User: The target is a universal stress protein from Aciditerrimonas ferrireducens.

Target sequence: MFDRVVVGTDGSERARRAVDLAAEVARRFGAALELVTVVPERDAIGVVGASVAVADPTGSTALRKAAALEALEALAKELSGLEVRCHVESGSAAEGILKVAEAVGADCIVVGNRGMTGARRVLGSVPATVAHHAPCHVLVAKTDSD

Starting antibody Fv: VH: EVQLEQSGAELMKPGASVKISCKATGYTLRPGFVEWIKQRPGHSLEWIGEIVIGLDKKYYNEKVKGKVTFTADASSNTAYMQLSSLTSEDSAVYYCARDFRNENYWGQGTTLTVSS VL: DIELTQSPATLSVTPGDSVSLSCRASQSGGRALHWYQQKSHESPRLLIKYVDQRLSGIPSRFSGSGSGTDFTLSINSVETEDFGVYFCQQYHHQSYTFGGGTKLDIK

A model of the two together, with the target as the first chain:
């Protein structure tokens, strides 16, 4: 029986399918649902001039985290009948999901079989990395049916 | 067996600050949510807010914003709640509570009395 | 915000009686509705989560039911250890609300 389910999402329609599966699992087990978005920490501009290389990463990351949190809270309002909390982390997607799962004492992690659109989010395979290092059960959601 | 031990009763003057602790003992709990609840004599329970130990993330009831500050020490599995600018309305029993693996744990309560 | 109204405020019974305690929400907040027991001079104790899911170690004489805005805690054949105050609590949109409580007293 699951009591606390973590699900990673990037806000895309594909990621929504993983969230909907996690929500259904949570409803069926009477579990709390923990939504997680992980934003990149890399500097947005890279190495275009020396002054760009020293841009305030906390300021740039904080803006991305605030926008992600707002999107998660909107999604949470659409999930009825559940205890839902929102988490925004920075860094690698797999590490951020695992960090939240450990911190909240999750007993199930739900990830989509594909991440964000394009190759940026699938380098290193987020579902495989999560399954290898998870402190609990991992459910890989099929997100590729449109 | 998990137990939540809270710091002892406090007698404080108006305007002071107090820090109440909540430590998990018996087992090493994973970091998780620590809920803080207020109960004035003869009144119902009132949710103050929560902190996620390990992430140092805090959520406060809007009604107590500015009155309460949460902190935590993950290495000792201890959460803290600080109340500032105390008034007689802050006199209450304060509880910490945690959920873990389909179990719910409550501290014994900390009685705070604020009197002139 | 959701308000929870519990009734009756006090319920006087003899051990062996069966009782129902009511919790009414001002609007529907879903099924994240939980029941707690608080005995005199003790911390609250979670009995039932998500309307009807009894926690491990809670006697089977306790049960929960309801949907929408109307929820009930039932105690079948009250025992002397059951006297105390019962609270409902709802989680909705990252906020927790407690009802005013029902005191279960010996007649």
């Amino acid at each position: 029986m699951f009591d606390r389910v973590v699900v990673g999402t990037d806000g895309s329609e594909r990621a929504r399918r993983a969230v909907d599966l996690a929500a259904e699992v949570a409803r069926r087990f009477g579990a709390a649902l923990e939504l997680v978005t992980v934003v990149p920490e890399r500097d947005a501009i890279g190495v275009v001039g020396a002054s760009v290389a020293v841009a305030d990463p906390t300021g740039s990351t904080a803006l991305r985290k605030a926008a992600a949190l707002e999107a998660l809270e909107a999604l949470a309002k659409e999930l009825s009948g559940l205890e839902v909390r929102c988490h925004v982390e920075s860094g690698s997607a797999a590490e951020g999901i695992l960090k939240v799962a450990e911190a909240v004492g999750a007993d199930c992690i739900v990830v989509g079989n594909r991440g964000m659109t394009g190759a940026r989010r699938v380098l290193g395979s987020v579902p495989a990395t999560v399954a290898h290092h998870a402190p609990c059960h991992v459910l890989v959601a099929k997100t590729d049916s449109d | 067996e998990v137990q939540l031990e809270q710091s002892g009763a406090e007698l404080m003057k108006p305007g002071a600050s107090v820090k109440i602790s909540c430590k998990a003992t018996g087992y090493t709990l994973r970091p998780g949510f620590v809920e803080w609840i207020k109960q004035r004599p003869g009144h119902s329970l009132e949710w103050i807010g929560e902190i996620v130990i390990g992430l140092d993330k805090k959520y406060y009831n809007e009604k107590v914003k500015g009155k309460v500050t949460f902190t935590a020490d993950a290495s000792s599995n201890t959460a803290y709640m600080q109340l500032s600018s105390l008034t007689s309305e802050d006199s209450a029993v304060y509880y910490c509570a945690r959920d873990f693996r389909n179990e719910n744990y409550w501290g014994q309560g900390t009685t705070l009395t604020v009197s002139s | 915000d959701i308000e929870l109204t519990q009734s009756p405020a006090t319920l006087s019974v003899t051990p062996g009686d069966s009782v129902s305690l009511s919790c009414r929400a001002s609007q529907s907040g879903g099924r994240a509705l939980h029941w707690y027991q608080q005995k005199s001079h003790e911390s609250p104790r979670l009995l039932i989560k998500y309307v009807d899911q009894r926690l491990s170690g809670i006697p089977s004489r306790f049960s929960g039911s309801g949907s929408g805005t109307d929820f009930t805690l039932s105690i079948n054949s009250v025992e002397t250890e059951d006297f105390g105050v019962y609270f409902c609590q709802q989680y909705h949109h990252q906020s927790y609300t407690f009802g005013g409580g029902t005191k279960l007293d010996i007649k």

Model: All structures and binding changes here are predictions, not measurements.

User: Number each chain sequentially, with H: for heavy, L: for light and no prefix for the target. Which way does binding move with H:P31S/H:L55F/H:N102L/L:Y50F?

Model: Sharply downward, by prediction. No reliable pose emerges, so the cause is uncertain. In the template, our best design so far, L:Tyr50 hydrogen-bonds to the Ala31 backbone, and phenylalanine lacks its hydroxyl.

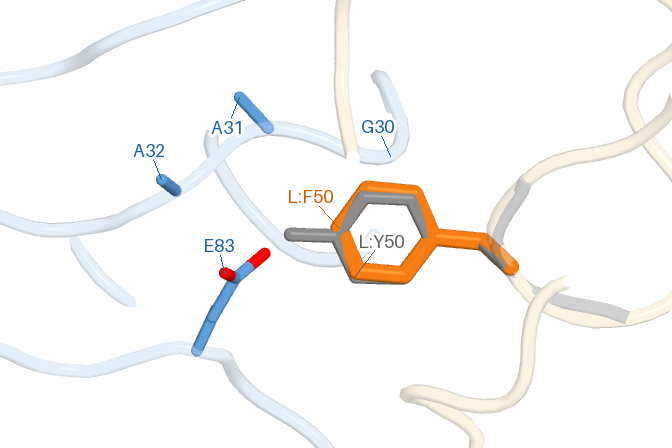
L:Y50F overlaid on the template's pose near Gly30, Ala31 and Glu83, with the old side chain gray, the new orange and target residues blue. Only one of the repeated predictions is pictured each time, with dashes for its possible hydrogen bonds; the description keeps to bonds found in a majority of the models.

User: Say we introduce H:I53Y/H:L55D. Gain, loss or no real change?

Model: A large predicted loss, again without a dependable pose. H:Leu55 rests against Lys99 and Ala103, a nonpolar contact that short, charged aspartate may fail to replace.

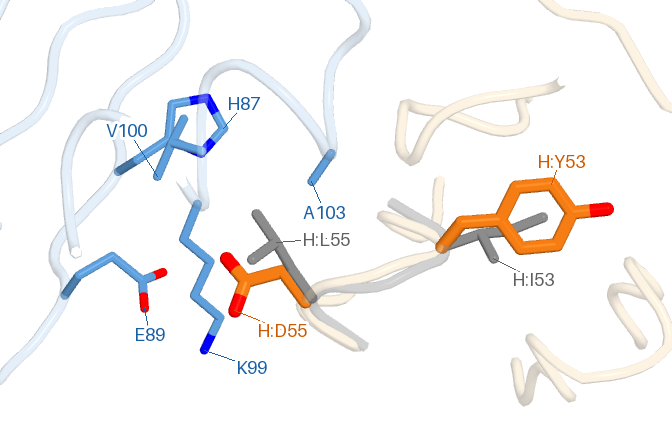
H:I53Y/H:L55D overlaid on the template's pose near Lys99, Val100 and Ala103.

User: Is H:R30N/H:P31R a stronger binder than the template, or a weaker one?

Model: Stronger, as modelled, and it becomes the template. H:Pro31 lay against Ala103, whereas arginine forms a salt bridge with Glu102. That charge pairing plausibly helps, although H:Asn30 now grazes Ala103, L:Tyr50 gains contacts and H:Asn102 releases Asp3.

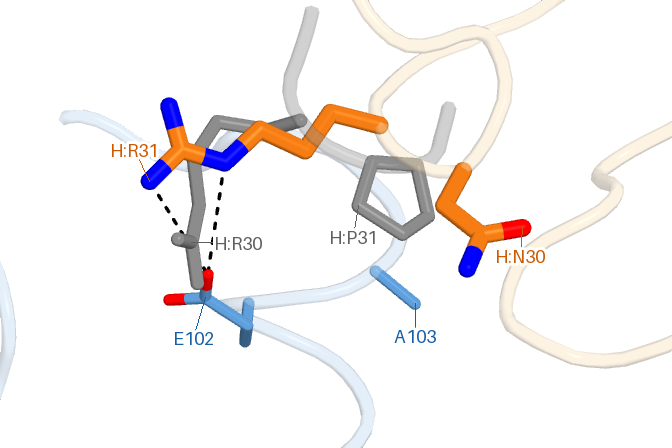
H:R30N/H:P31R beside Glu102 and Ala103.

User: Rate H:R101N/L:Y91H as a modification.

Model: Very harmful to predicted binding, with no trustworthy pose. H:Arg101 hydrogen-bonded to the Gly105 backbone, while L:Tyr91 leaned on Glu83 and bonded to the Val84 backbone. Both replacements are shorter and may not reach.

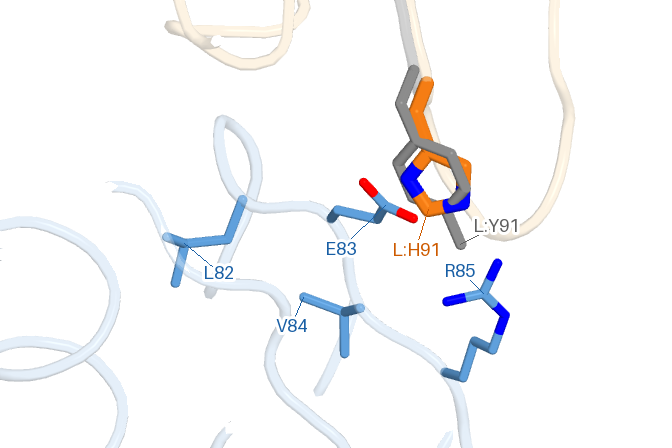
L:Y91H beside Leu82, Glu83, Val84 and Arg85.

User: Would H:L55F/L:Y50W be worth keeping?

Model: No, computed binding declines steeply. H:Phe55 adds contact with Glu89, and L:Trp50 bonds to the backbone of Gly30 instead of Ala32, while L:Arg31 loses its backbone bond to Gly81. The larger rings may shift the fit, but the contacts don't explain so big a drop.

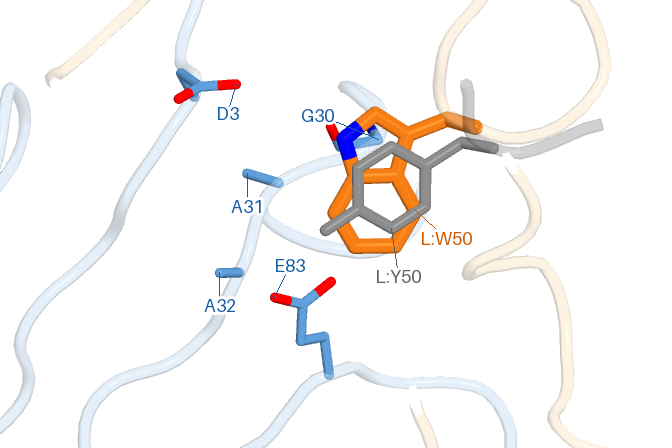
L:Y50W beside Gly30, Ala31, Ala32 and Glu83.

User: Describe the change in affinity from H:G32A/H:R101K.

Model: Predicted affinity falls a long way. H:Ala32 keeps glycine's backbone bond to Ala103, but H:Lys101 gives up arginine's bond to Gly105 and bonds to Asp3 through its own backbone. Light-chain bonds to Gly81 and Phe29 also vanish. Positive charge alone may be insufficient at H:101, or the added methyl at H:32 may be unwelcome.

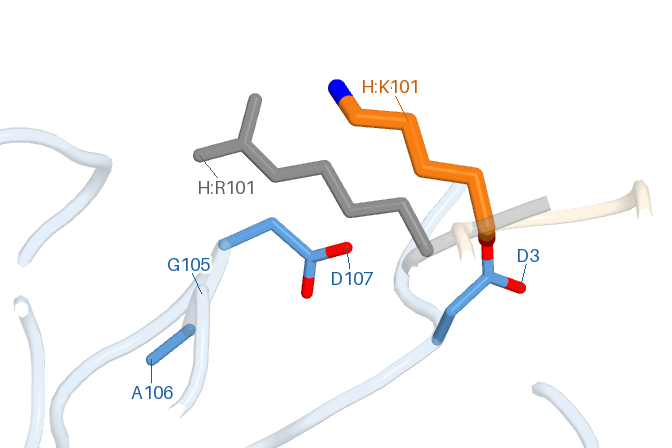
H:R101K beside Asp3, Gly105 and Asp107.

User: Where does H:N104K/L:A32T take binding?

Model: Upward, in the prediction, giving a new template. L:Ala32 only brushed the target, while the larger threonine settles against Leu82 and Glu83, perhaps filling a gap. H:Tyr59 also gains contact with Arg85. Neither residue at H:104 holds a steady contact, though an indirect effect is possible.

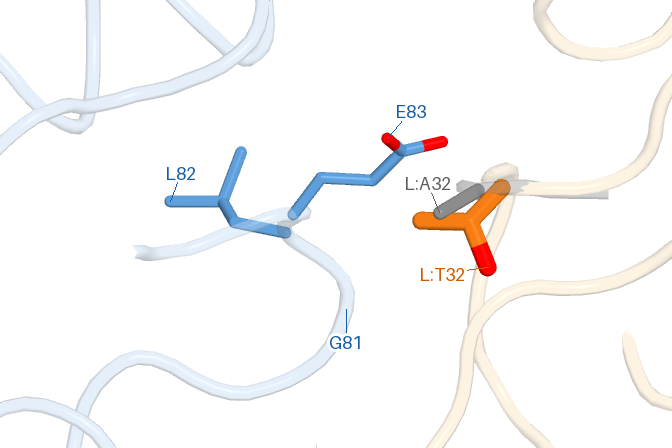
L:A32T beside Gly81, Leu82 and Glu83.

User: Suppose we add H:F100G/L:G30D/L:Q53F/L:Q94N. Gain, loss or neither?

Model: A predicted gain, and this round supplies the next template. L:Phe53 trades glutamine's hydrogen bond to the Phe29 backbone for packing against Phe29 and Gly30. Where glycine hardly reached, L:Asp30 meets Ser80 and bonds to the Gly81 backbone. H:Gly100 gives up phenylalanine's contact with Gly105, and L:Asn94 only skims the target.

Elsewhere, a like-charge encounter between H:Asp99 and Asp3 disappears, as does the L:Lys49 salt bridge to Asp3. No single mutation can take the credit.

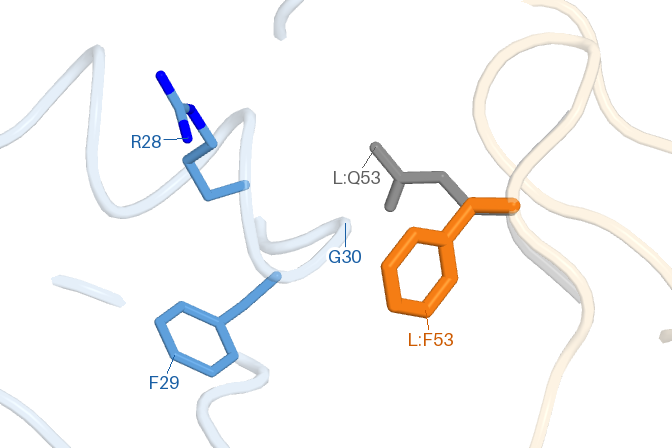
L:Q53F near Arg28, Phe29 and Gly30, with the old binder overlaid on the new pose.

User: Which describes H:I53P/L:L55M better, stronger or weaker?

Model: Neither; it is expected to bind about equally, so the template stays. Neither position has a lasting target contact before or after, which probably explains the tolerance.

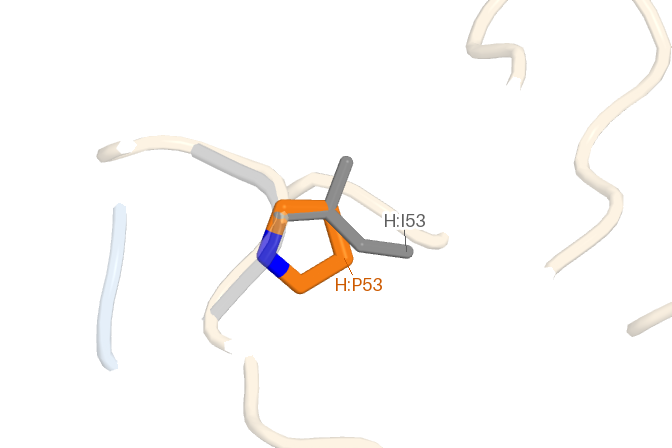
H:I53P, with no target residue close enough to draw.

User: How would you rate H:F33K/H:V52M/H:G100Y/L:Y91D?

Model: Severely harmful, the predictions suggest, and the pose is unresolved. Lysine would put a positive charge where H:Phe33 meets Arg4 and Arg85, and aspartate a negative one where L:Tyr91 meets Glu83. Repulsion is plausible, as is crowding from the other two mutations.

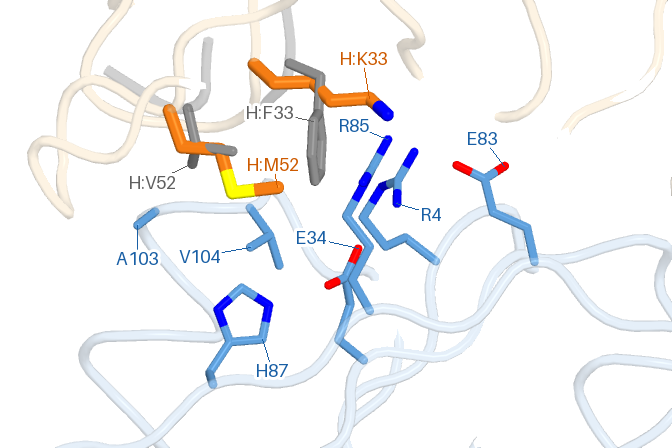
H:F33K/H:V52M near Arg4, Glu34, Arg85, Ala103 and Val104.

User: Is H:R31I/H:D99N/H:G100S/L:Y91S worth adopting?

Model: No, modelled binding drops heavily. Two salt bridges go: H:Arg31 to Glu102, and H:Asp99 to Arg4. L:Ser91 hydrogen-bonds to Glu83 but loses tyrosine's hold on Val84 and Arg85. A restored bridge from L:Lys49 to Asp3 apparently cannot compensate.

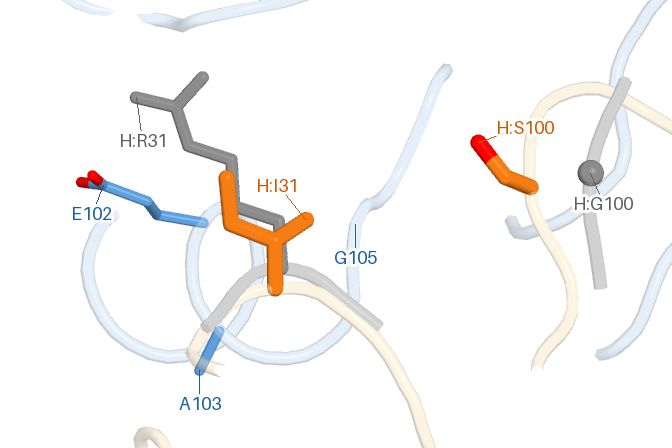
H:R31I/H:G100S near Glu102, Ala103 and Gly105.

User: What happens to affinity with H:V52I/H:L55G/H:Y59A/L:Y91L?

Model: Predicted affinity plunges, leaving no credible pose. Glycine removes the leucine that lay against Lys99 and Ala103, and both tyrosines touching Arg85 disappear. Lost packing is a likely reason, though the mutations cannot be separated.

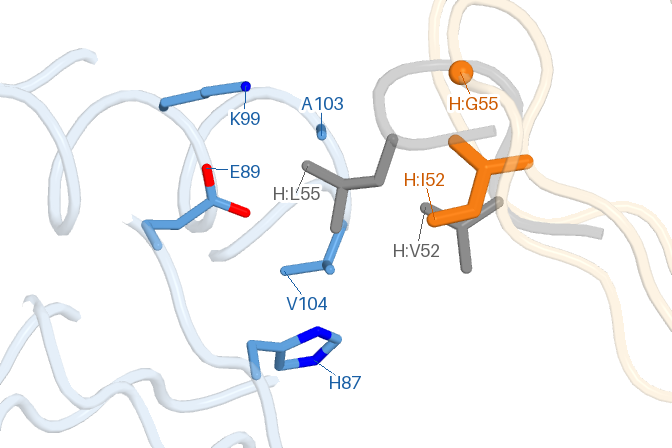
H:V52I/H:L55G overlaid on the template's pose near Lys99, Ala103 and Val104.

User: In which direction does H:F33A/L:H93D move binding?

Model: Nowhere; the prediction stays about flat, and the template is retained. Alanine loses the ring's contacts with Arg4, Glu34, Arg85 and Val104, while L:93 has no steady contact either way. New hydrogen bonds from L:Asn94 to Arg85 may compensate, or the ring may contribute less than its position suggests.

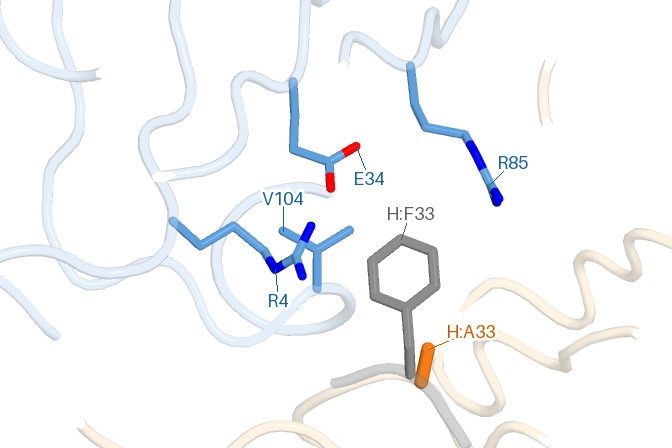
H:F33A near Arg4, Glu34, Arg85 and Val104.

User: Say we try H:G32R/L:Y50N. Gain, loss or little change?

Model: A predicted loss. H:Arg32 keeps the backbone bond to Ala103 and takes over the Glu102 salt bridge, while H:Arg31 turns to Asp3, close to the like-charged Arg4. L:Asn50 touches only Gly30, whereas tyrosine also spanned Ala31 and Gly81 through Glu83. Either change could be costly.

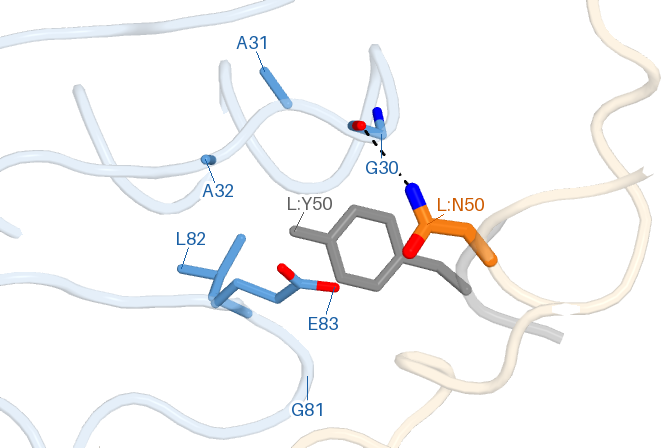
L:Y50N near Gly30, Ala31, Gly81, Leu82 and Glu83.

User: Is H:R31V/H:F33R/L:D30E/L:Y96G stronger or weaker than the template?

Model: Far weaker, as computed, with no convincing pose. Valine cannot form the salt bridge to Glu102, glycine cannot replace the L:Tyr96 bond to Glu83, and H:Arg33 might be repelled by Arg4 and Arg85.

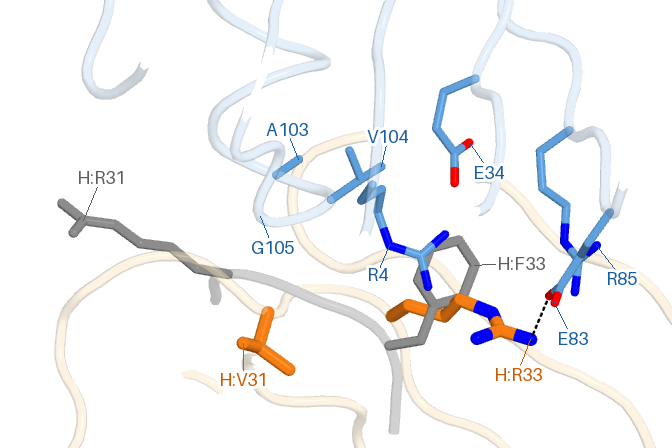
H:R31V/H:F33R near Arg4, Glu34, Arg85 and Ala103.

User: Which design is best overall, and what does this target want?

Model: The round eight template, carrying H:R30N/H:P31R/H:F100G/H:N104K/L:G30D/L:A32T/L:Q53F/L:Q94N. It is predicted to bind far better than the start, with a confidently modelled interface.

Final sequence: VH: EVQLEQSGAELMKPGASVKISCKATGYTLNRGFVEWIKQRPGHSLEWIGEIVIGLDKKYYNEKVKGKVTFTADASSNTAYMQLSSLTSEDSAVYYCARDGRNEKYWGQGTTLTVSS VL: DIELTQSPATLSVTPGDSVSLSCRASQSGDRTLHWYQQKSHESPRLLIKYVDFRLSGIPSRFSGSGSGTDFTLSINSVETEDFGVYFCQQYHHNSYTFGGGTKLDIK

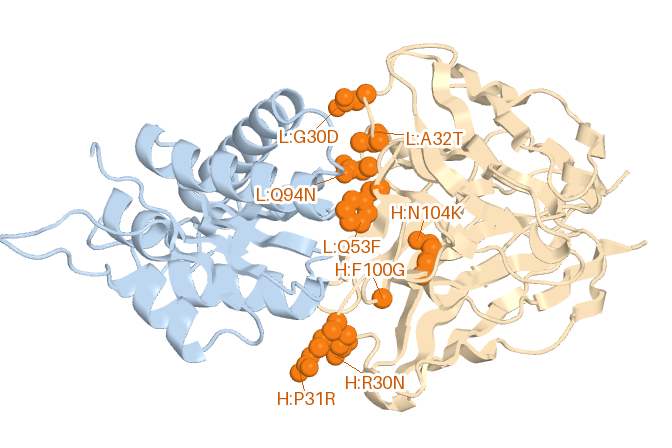
The whole final complex, with the target pale blue, the binder pale orange and side chains that differ from the start as orange spheres.

The predictions favor complementary charges: H:Arg31 facing Glu102, H:Asp99 facing Arg4 and H:Glu50 facing Arg85. At the helix bearing Ala103, they favor glycine at H:32 and aliphatic side chains at H:52 and H:55.

Around Glu83 they favor tyrosines at L:50, L:91 and L:96, which combine packing with hydrogen bonding. Threonine at L:32, aspartate at L:30 and phenylalanine at L:53 extend that surface across Ser80 to Glu83 and onto Phe29.

Since mutations always come in groups, each preference is an inference. H:Phe33 can give way to alanine, at least alongside L:H93D, but the predictions argue against positive charge there, replacing those tyrosines, H:Leu55 or H:Arg101, and giving up the salt bridges to Glu102 and Arg4.